Side-chain changes in a nanobody modelled against a Hymenobacteraceae STAS/SEC14 domain-containing protein

Target sequence: MRKTYYASAGLTLDYDQGQKTAYAVWNGFLNSQEFKEATLKCLQLMEEEGVVRWLADNRKMKAIRQADQHWFVENIMPRMLQSTLRRMATLVSEDMFNKMAVDQIMQRIEQPDHLVLRDFNDEAQALAWLMMPLTEQGQRNSKESNG

Starting nanobody (VHH): QVQLVESGGGLVQPGGSLRLSCAASGSIDSTNLMGWYRQAPGKQRELVAHILSERIIYYADSVKGRFTISRDNAKNTVYLQMNSLKPEDTAVYYCNENSRFLRPFINTEDPGYDSWGQGTQVTVSS

Folding the sequences together gives this model.
């Protein structure tokens, strides 16, 4: 069952142990201390529970300060990319989704070889995609890379 | 808009080495994903390597162990060291800057951009 793991003004982080799925709902501006605390809690959950699926609800999140983006790249991303995470669905505002759909709507990261990222403007569609059976075949990954 | 200019291509024998450089006309943000792609005649453009930081680097399986990507943000330059070159590596090599890479992880509210160089030819003769 989905249970709250951590909550602050800027982040509510829930976990469903049976599905190994985390739900991160971001809200508003986070100052540097708030952002660092929240993202370290996300890492803690990922590493402690072996999280496989991640829903990031960014619809109400304000932009992160540039210095904090740099901090995130250096201190959080390496550990997140080495975790058990296989899928990440991101909910973005309708405006952002439409802008992104013109250019690109899906990304692939090769650490640890099968992390797939996808943006959505609809929570039900994000969850449906996120809960699809995981596939491990190299042929499928190769065709996705070739586009 | 940052402009990217590749250099260092040329003709080389199998087993040889080349070092490609990608010079940017302005600052390269350390949060932007830098990459090298290649396109052989009659084939689709494919990712060769990309780098965000010294700890976040990807190589395509076909080049892993032979190619090394690096970046020098102080010089606004990205490099691709290519060793043990094979005829299959013959292609036009393109530099890419992608400011959208962090968007799945951190909300930036800005859709970002994706910039490409004009390419440099690498030919490995057999």
């Amino acid at each position: 069952m989905r249970k709250t793991y951590y909550a602050s003004a800027g982040l509510t982080l829930d976990y469903d142990q049976g599905q190994k799925t985390a739900y991160a709902v971001w809200n508003g501006f986070l100052n540097s201390q708030e952002f660092k605390e929240a993202t370290l809690k996300c890492l803690q959950l990922m590493e402690e529970e072996g999280v496989v699926r991640w829903l990031a609800d960014n619809r109400k999140m304000k932009a992160i300060r540039q210095a904090d983006q740099h901090w995130f790249v250096e201190n959080i991303m390496p550990r997140m990319l080495q975790s058990t995470l296989r899928r990440m669905a991101t909910l973005v505002s309708e405006d952002m989704f439409n802008k992104m759909a013109v250019d690109q709507i899906m990304q692939r990261i090769e650490q640890p070889d099968h992390l797939v990222l996808r943006d959505f403007n609809d929570e039900a569609q994000a969850l449906a995609w996120l809960m699809m059976p995981l596939t491990e075949q190299g042929q499928r990954n190769s065709k996705e890379s070739n586009g | 808009q940052v402009q990217l200019v590749e250099s260092g291509g040329g003709l080389v024998q199998p087993g040889g080495s080349l070092r490609l450089s990608c010079a940017a006309s302005g600052s390269i943000d350390s949060t932007n994903l830098m990459g090298w792609y290649r396109q052989a005649p009659g084939k689709q453009r494919e990712l060769v390597a990309h780098i965000l930081s010294e700890r976040i680097i990807y190589y395509a399986d076909s080049v892993k162990g032979r190619f090394t990507i690096s970046r020098d943000n102080a010089k606004n330059t990205v490099y691709l060291q290519m060793n043990s070159l094979k005829p299959e590596d013959t292609a036009v090599y393109y530099c890419n800057e992608n400011s959208r890479f962090l968007r799945p992880f951190i909300n930036t509210e800005d859709p970002g951009y994706d910039s490409w160089g004009q390419g440099t030819q690498v030919t490995v003769s057999s």

In the starting model, the binder's CDR1 and CDR2 lie along the target's helical stretch from Gln66 to Leu81, while CDR3 reaches Phe72, Met77, Met80, Met88 and Leu117 and extends toward Met96. Numbering is sequential along each chain, without an antibody scheme. All structures and outcomes here are computed predictions, unverified by measurement.

Each round alters the parent, the best design so far, which stays in place unless a variant is adopted. Changed residues belong to the binder, and their contact partners to the target.

Round 1. In p.Ile106Leu + p.Asp110Ile, the original Ile106 packs against target Phe35, Ile64, Gln69 and Phe72, while Asp110 grazes Met96. The variant is predicted to perform worse than the parent. Leu106 loses Ile64 and Ile110 finds no steady partner, so isoleucine's branching may fit better at 106.

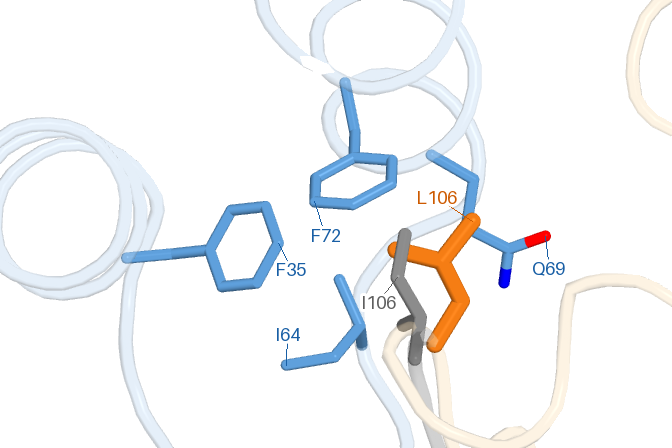
Change p.Ile106Leu beside Phe35, Ile64, Gln69 and Phe72, with the old side chain gray, the new one orange and target residues blue. The close-ups each come from a single predicted structure, whose polar contacts are dashed; only those that persist from model to model count as bonds in the text.

Round 2. The pair p.Arg55Tyr + p.Pro111Gln removes an arginine that touches target Pro78 and hydrogen-bonds to the Glu74 backbone, and a proline against Met96 and Lys99. The model expects binding to fall sharply. No reliable pose emerges, leaving the cause unresolved.

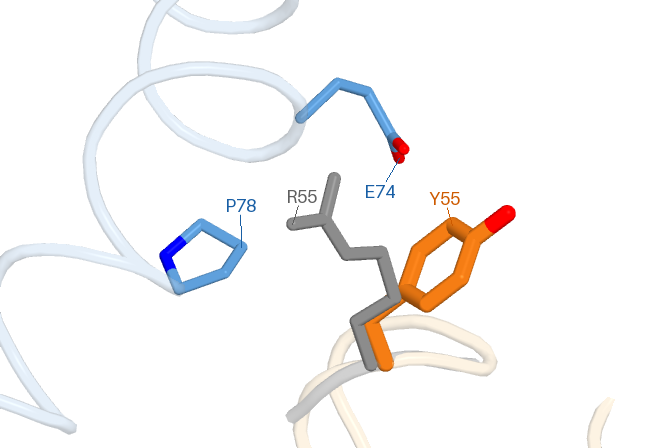
Change p.Arg55Tyr, overlaid on the parent's pose, near target Glu74 and Pro78.

Round 3. In p.Tyr58Phe + p.Leu102Gly, the outgoing tyrosine rests on target Glu110 and the leucine on Val73 and Met77. Predicted binding is judged far worse than the parent's. The complex cannot be modelled confidently; glycine may both remove hydrophobic packing and loosen CDR3.

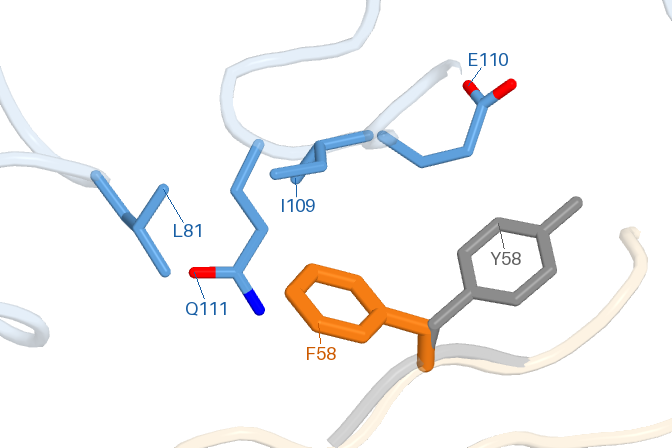
Change p.Tyr58Phe, overlaid on the parent's pose, near target Leu81, Ile109, Glu110 and Gln111.

Round 4. Before p.Ile56Val + p.Ile57Leu, Ile56 covers target Met77, Pro78 and Leu81, and Ile57 has no steady partner. The predicted change in binding is negligible, and the parent stays. Val56 loses its hold while Leu57 reaches Leu81, perhaps compensating.

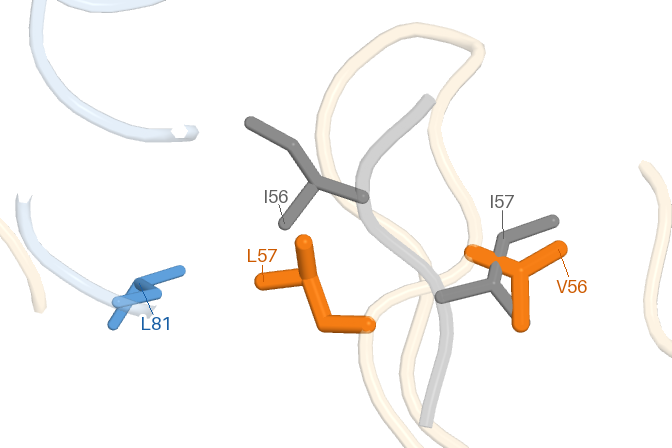
Changes p.Ile56Val + p.Ile57Leu near target Leu81, with the parent overlaid on the new pose.

Round 5. The changes p.Arg55Tyr + p.Arg100Ser remove Arg55's contacts with target Glu74 and Pro78, and Arg100's salt bridge to Asp103. Relative to the parent, modelled binding is weaker. The pose shifts, Tyr55 is unengaged, and Ser100 hydrogen-bonds to Gln104, apparently too little to replace both arginines.

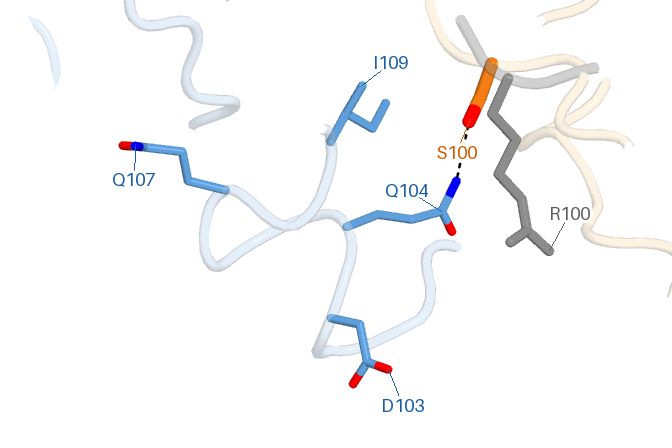
Change p.Arg100Ser near target Asp103, Gln104, Gln107 and Ile109.

Round 6. In p.Phe101Arg + p.Phe105Leu, Phe101 initially touches target Met77 and Ile109, and Phe105 sits among Phe72, Met77, Met80, Met88 and Leu117. The variant is expected to fall far short of the parent. No dependable pose results; added charge and lost aromatic bulk probably suit this nonpolar surface poorly.

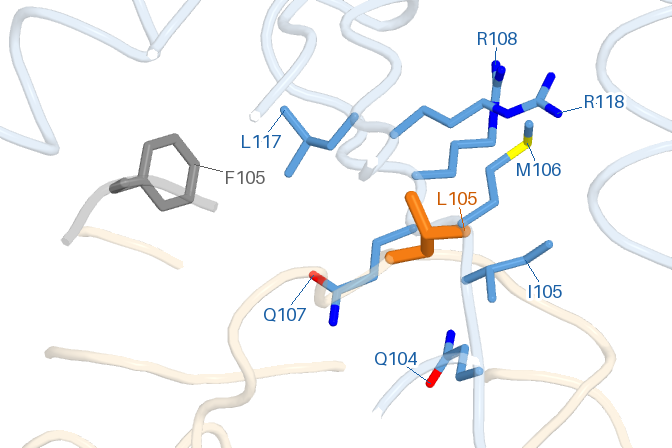
Change p.Phe105Leu, overlaid on the parent's pose, with target Gln104 to Arg108, Leu117 and Arg118.

Round 7. The set p.Tyr58Lys + p.Pro111Ile + p.Asp114Asn replaces a tyrosine on target Glu110, a proline on Met96 and Lys99, and an unengaged aspartate. The variant is predicted to outperform the parent and is adopted. In a shifted pose, Lys58 forms a salt bridge with Asp113, Ile111 adds Met100, and Asn114 brushes Ile109. Charge pairing and broader hydrophobic packing may both contribute.

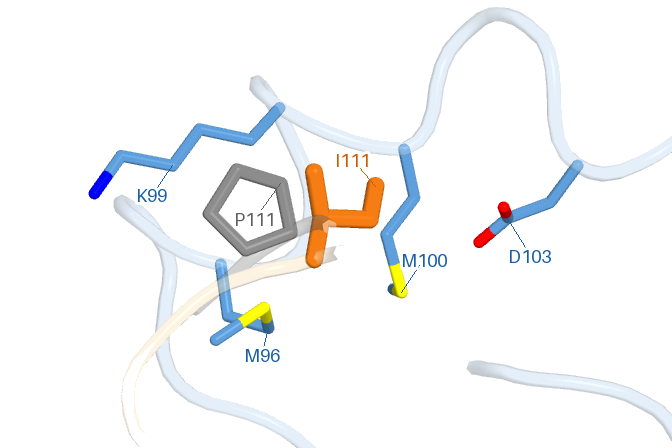
Change p.Pro111Ile beside target Met96, Lys99, Met100 and Asp103.

Round 8. In p.Ser99Ala + p.Pro104His, the serine has no steady partner, while the proline touches target Leu117 and bonds through its backbone to Thr90. The model expects binding to rise, and both changes are kept. His104 preserves those contacts and hydrogen-bonds to Asp119, which loses its salt bridge with binder Arg103. Ala99 remains unengaged, making histidine the likelier, though not isolated, contributor.

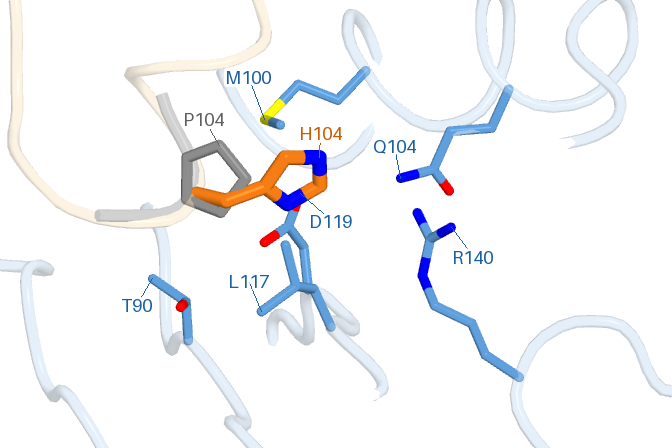
Change p.Pro104His near target Thr90, Met100, Leu117 and Asp119.

Round 9. The pair p.Asn96Leu + p.Glu109Ala replaces an asparagine without steady contacts and a glutamate skimming target Ala63. Predicted binding is judged better, and this variant becomes the parent. Leu96 packs on Met106, Ala109 still skims Ala63, and binder His50 and Phe101 gain Glu110. Covering the nonpolar methionine plausibly helps.

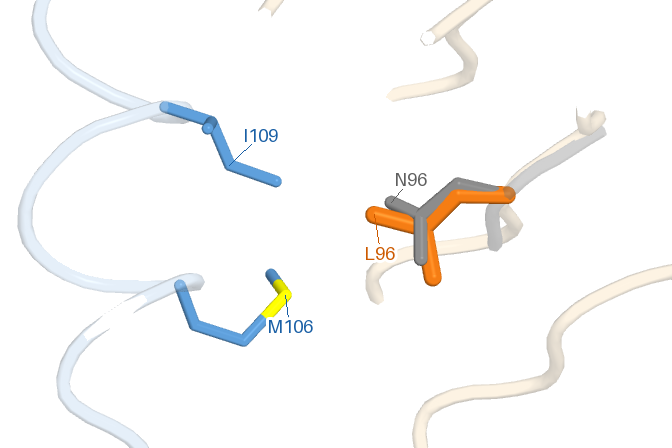
Change p.Asn96Leu beside target Met106 and Ile109.

Round 10. Before p.Lys58Asn + p.His104Tyr + p.Asn107Pro, Lys58 engages target Gln111, Pro112 and Asp113; His104 hydrogen-bonds to Glu110 and Asp119; and Asn107 bonds to the Asn58 and Met61 backbones. The predicted change in binding is a decrease. Asn58 of the binder barely reaches the target, and Tyr104 and Pro107 trade those hydrogen bonds for packing, probably a poor exchange.

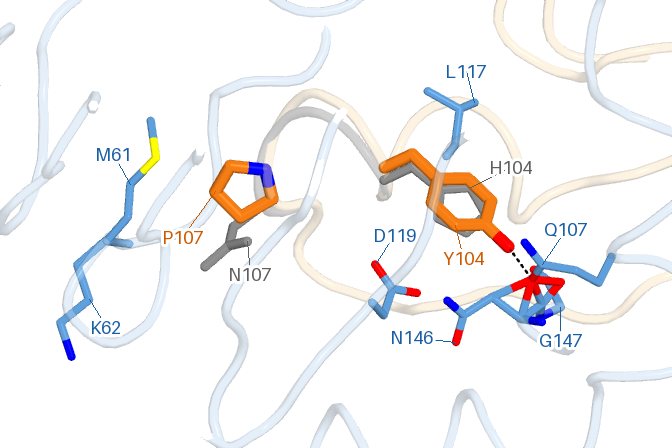
Changes p.His104Tyr + p.Asn107Pro with target Met61, Lys62, Leu117 and Asp119.

Round 11. In p.Asn98Arg + p.Arg103Val, the asparagine touches target Met106 and hydrogen-bonds to Glu110, while the arginine lies on Met96 and Met100. Compared with the parent, modelled binding is much weaker. Val103 keeps both methionines. Arg98 reaches Ile109 but loses the Glu110 bond, and binder Leu96 leaves Met106, suggesting crowding.

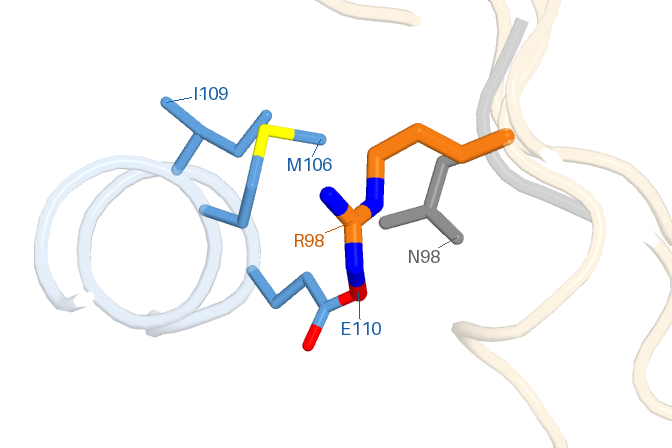
Change p.Asn98Arg near target Met106, Ile109 and Glu110.

Round 12. The set p.Leu33Asp + p.Arg55Asn + p.Lys58Arg alters residues touching target Glu110, Pro78 and the Gln111 to Asp113 loop, respectively. The variant is expected to bind far less well than the parent. Arg58 holds the loop, but Asp33 and Asn55 disengage, and binder His50 and Asn98 lose their Glu110 contacts. Repulsion between Asp33 and Glu110 may contribute.

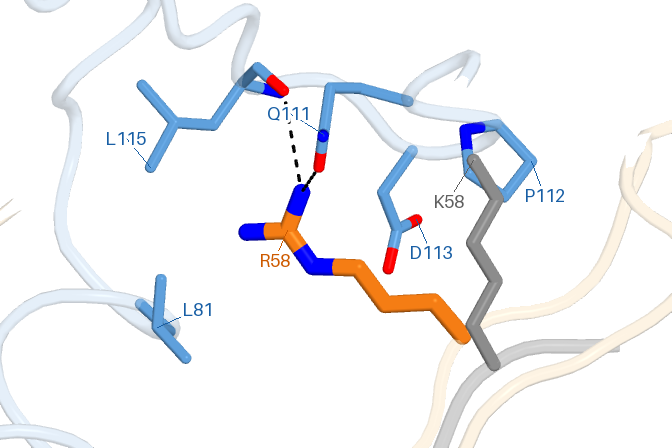
Change p.Lys58Arg near target Gln111, Pro112 and Asp113.

Round 13. In p.Leu96Val + p.Asn114Trp, the leucine packs on target Met106, which the asparagine only grazes. The variant is predicted to perform worse than the parent. Val96 seems too short to reach Met106, and Trp114's new packing on Met106 and Glu110 does not rescue the pair.

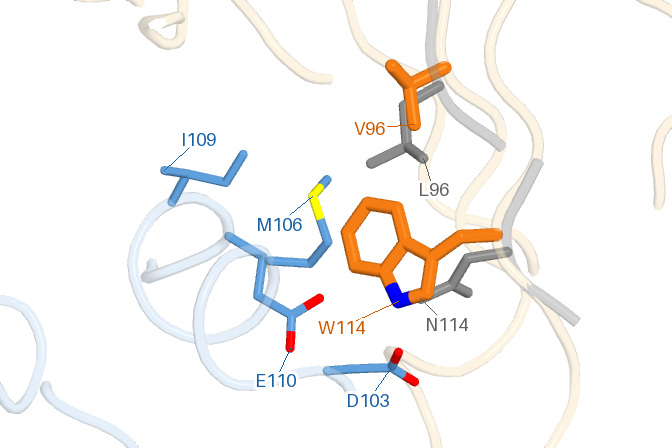
Changes p.Leu96Val + p.Asn114Trp near target Asp103, Met106, Ile109 and Glu110.

Round 14. Before p.Leu52Ala + p.Asn107Arg + p.Ile111Thr, Leu52 covers target Val73 and Met77, Asn107 bonds to the Asn58 and Met61 backbones, and Ile111 covers Met96, Lys99 and Met100. The model expects binding to drop steeply. Ala52 and Thr111 lose their packing, and Arg107 gains neighbours but forfeits both those bonds. Binder Asp61 also nears the like-charged Asp113. Any of these could be costly.

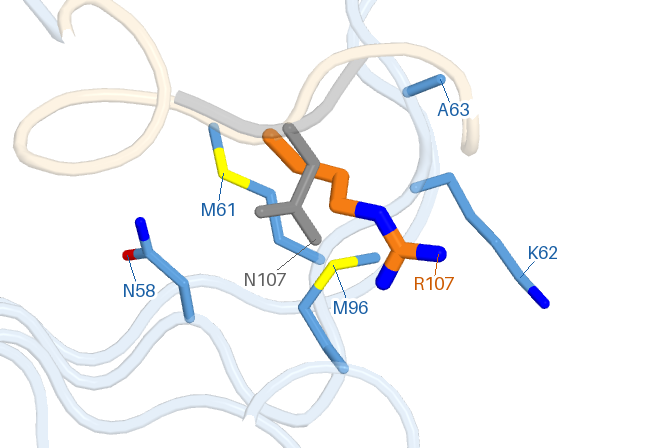
Change p.Asn107Arg among target Asn58, Met61, Lys62, Ala63 and Met96.

Round 15. The pair p.His104Tyr + p.Asn114Asp replaces the histidine bonded to target Glu110 and Asp119 and the asparagine at the edge of Met106. Predicted binding is judged worse. Tyr104 packs broadly without either side-chain bond, and Asp114 sits near Asp103, probably adding repulsion.

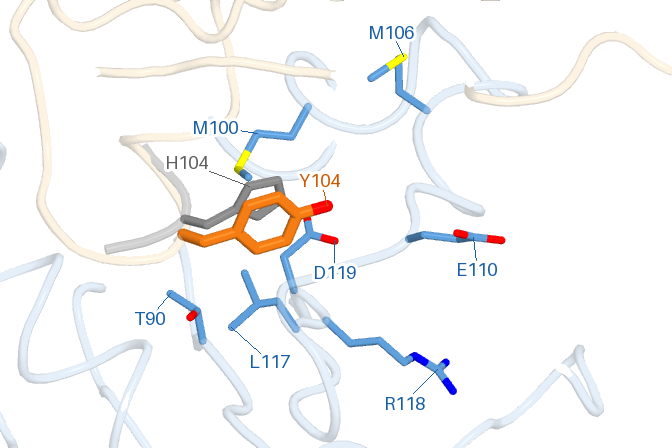
Change p.His104Tyr with target Thr90, Glu110, Leu117 and Asp119.

Round 16. In p.Arg100His + p.Phe105Tyr + p.Ile106Val, Arg100 starts on target Met100, Phe105 in the pocket around Met80, and Ile106 between Phe35, Met61, Ile64, Gln69 and Phe72. The predicted change in binding is a large decrease. His100 hydrogen-bonds to Asp103, Tyr105 keeps its packing but loses a backbone bond to Asn58, and Val106 loses Met61 and Gln69. A hydroxyl in nonpolar surroundings and reduced filling are plausible penalties.

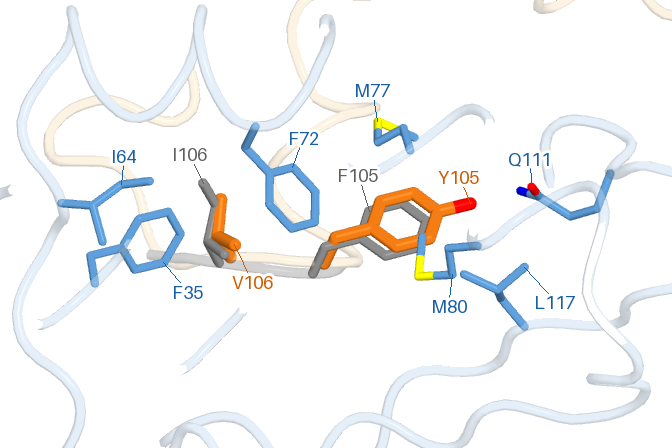
Changes p.Phe105Tyr + p.Ile106Val among target Phe35, Ile64, Phe72, Met77, Met80 and Leu117.

Round 17. The set p.Ile56Val + p.Asn98Asp + p.Arg103His alters residues on target Met77, Pro78 and Leu81; Met106 and Glu110; and Met96 and Met100, respectively. Against the parent, modelled binding is weaker. His103 retains its partners, Val56 loses Met77, and Asp98 disengages, possibly repelled by Glu110.

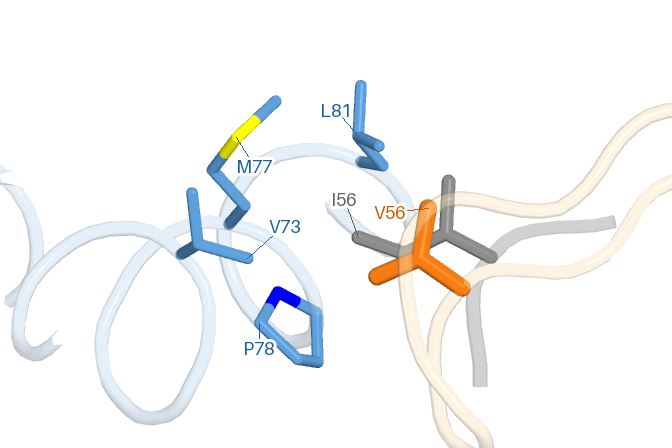
Change p.Ile56Val beside target Val73, Met77, Pro78 and Leu81.

Round 18. Before p.Thr31Ile + p.Leu96Asn + p.His104Tyr, Thr31 touches target Gln69, His70 and Val73, Leu96 touches Met106, and His104 bonds to Glu110 and Asp119. The variant is expected to fall short of the parent. Ile31 keeps the same partners, but Asn96 releases Met106 and Tyr104 again lacks the bonds to both acids, losses that likely explain the result.

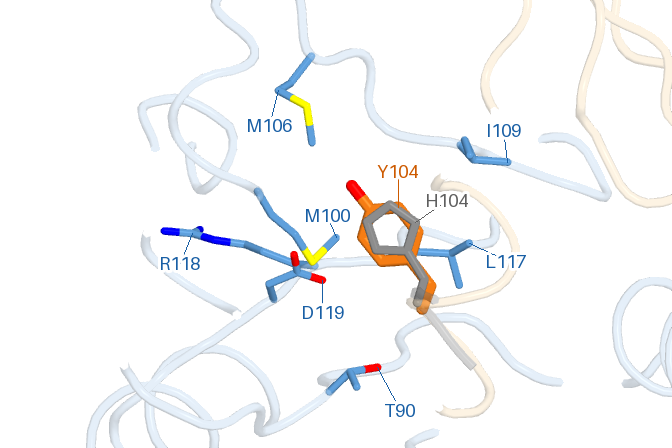
Change p.His104Tyr near target Thr90, Leu117, Arg118 and Asp119.

The best design is the round 9 variant, predicted to bind far better than the start, with a confidently modelled interface. It carries p.Tyr58Lys + p.Asn96Leu + p.Ser99Ala + p.Pro104His + p.Glu109Ala + p.Pro111Ile + p.Asp114Asn.

Final sequence: QVQLVESGGGLVQPGGSLRLSCAASGSIDSTNLMGWYRQAPGKQRELVAHILSERIIKYADSVKGRFTISRDNAKNTVYLQMNSLKPEDTAVYYCLENARFLRHFINTADIGYNSWGQGTQVTVSS

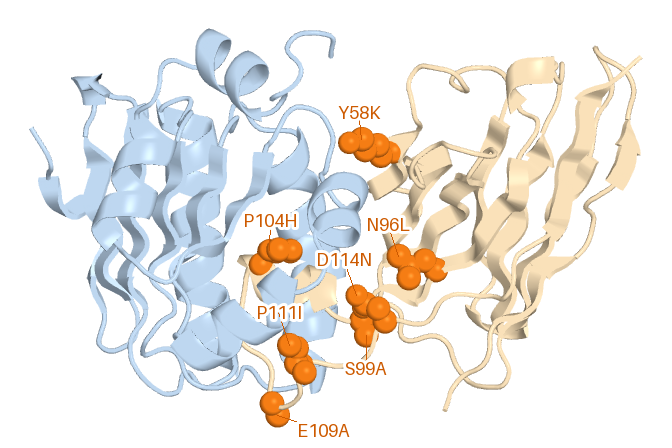
The whole final complex, with the target pale blue, the binder pale orange and side chains that differ from the start as orange spheres.

Because every round combines changes, preferences at single positions are inferences. The predictions favor a hydrophobic core of binder Phe101, Leu102, Phe105 and Ile106 against the target's Phe72 and Met77 surface, flanked by Leu52. They also favor sizeable aliphatic side chains on the target's other methionines: Leu96 on Met106, and Ile111 on Met96 and Met100.

Around this core, the predictions favor Arg55 on target Pro78, Lys58 beside Asp113, Asn107 against the Asn58 and Met61 backbones, and compact hydrogen-bonding side chains at 98 and 104 facing Glu110 and Asp119. They disfavor shrinking the core residues, tyrosine at 55, 104 or 105, arginine at 98 or 107, and aspartate at 33, 98 or 114, near the target's own acids.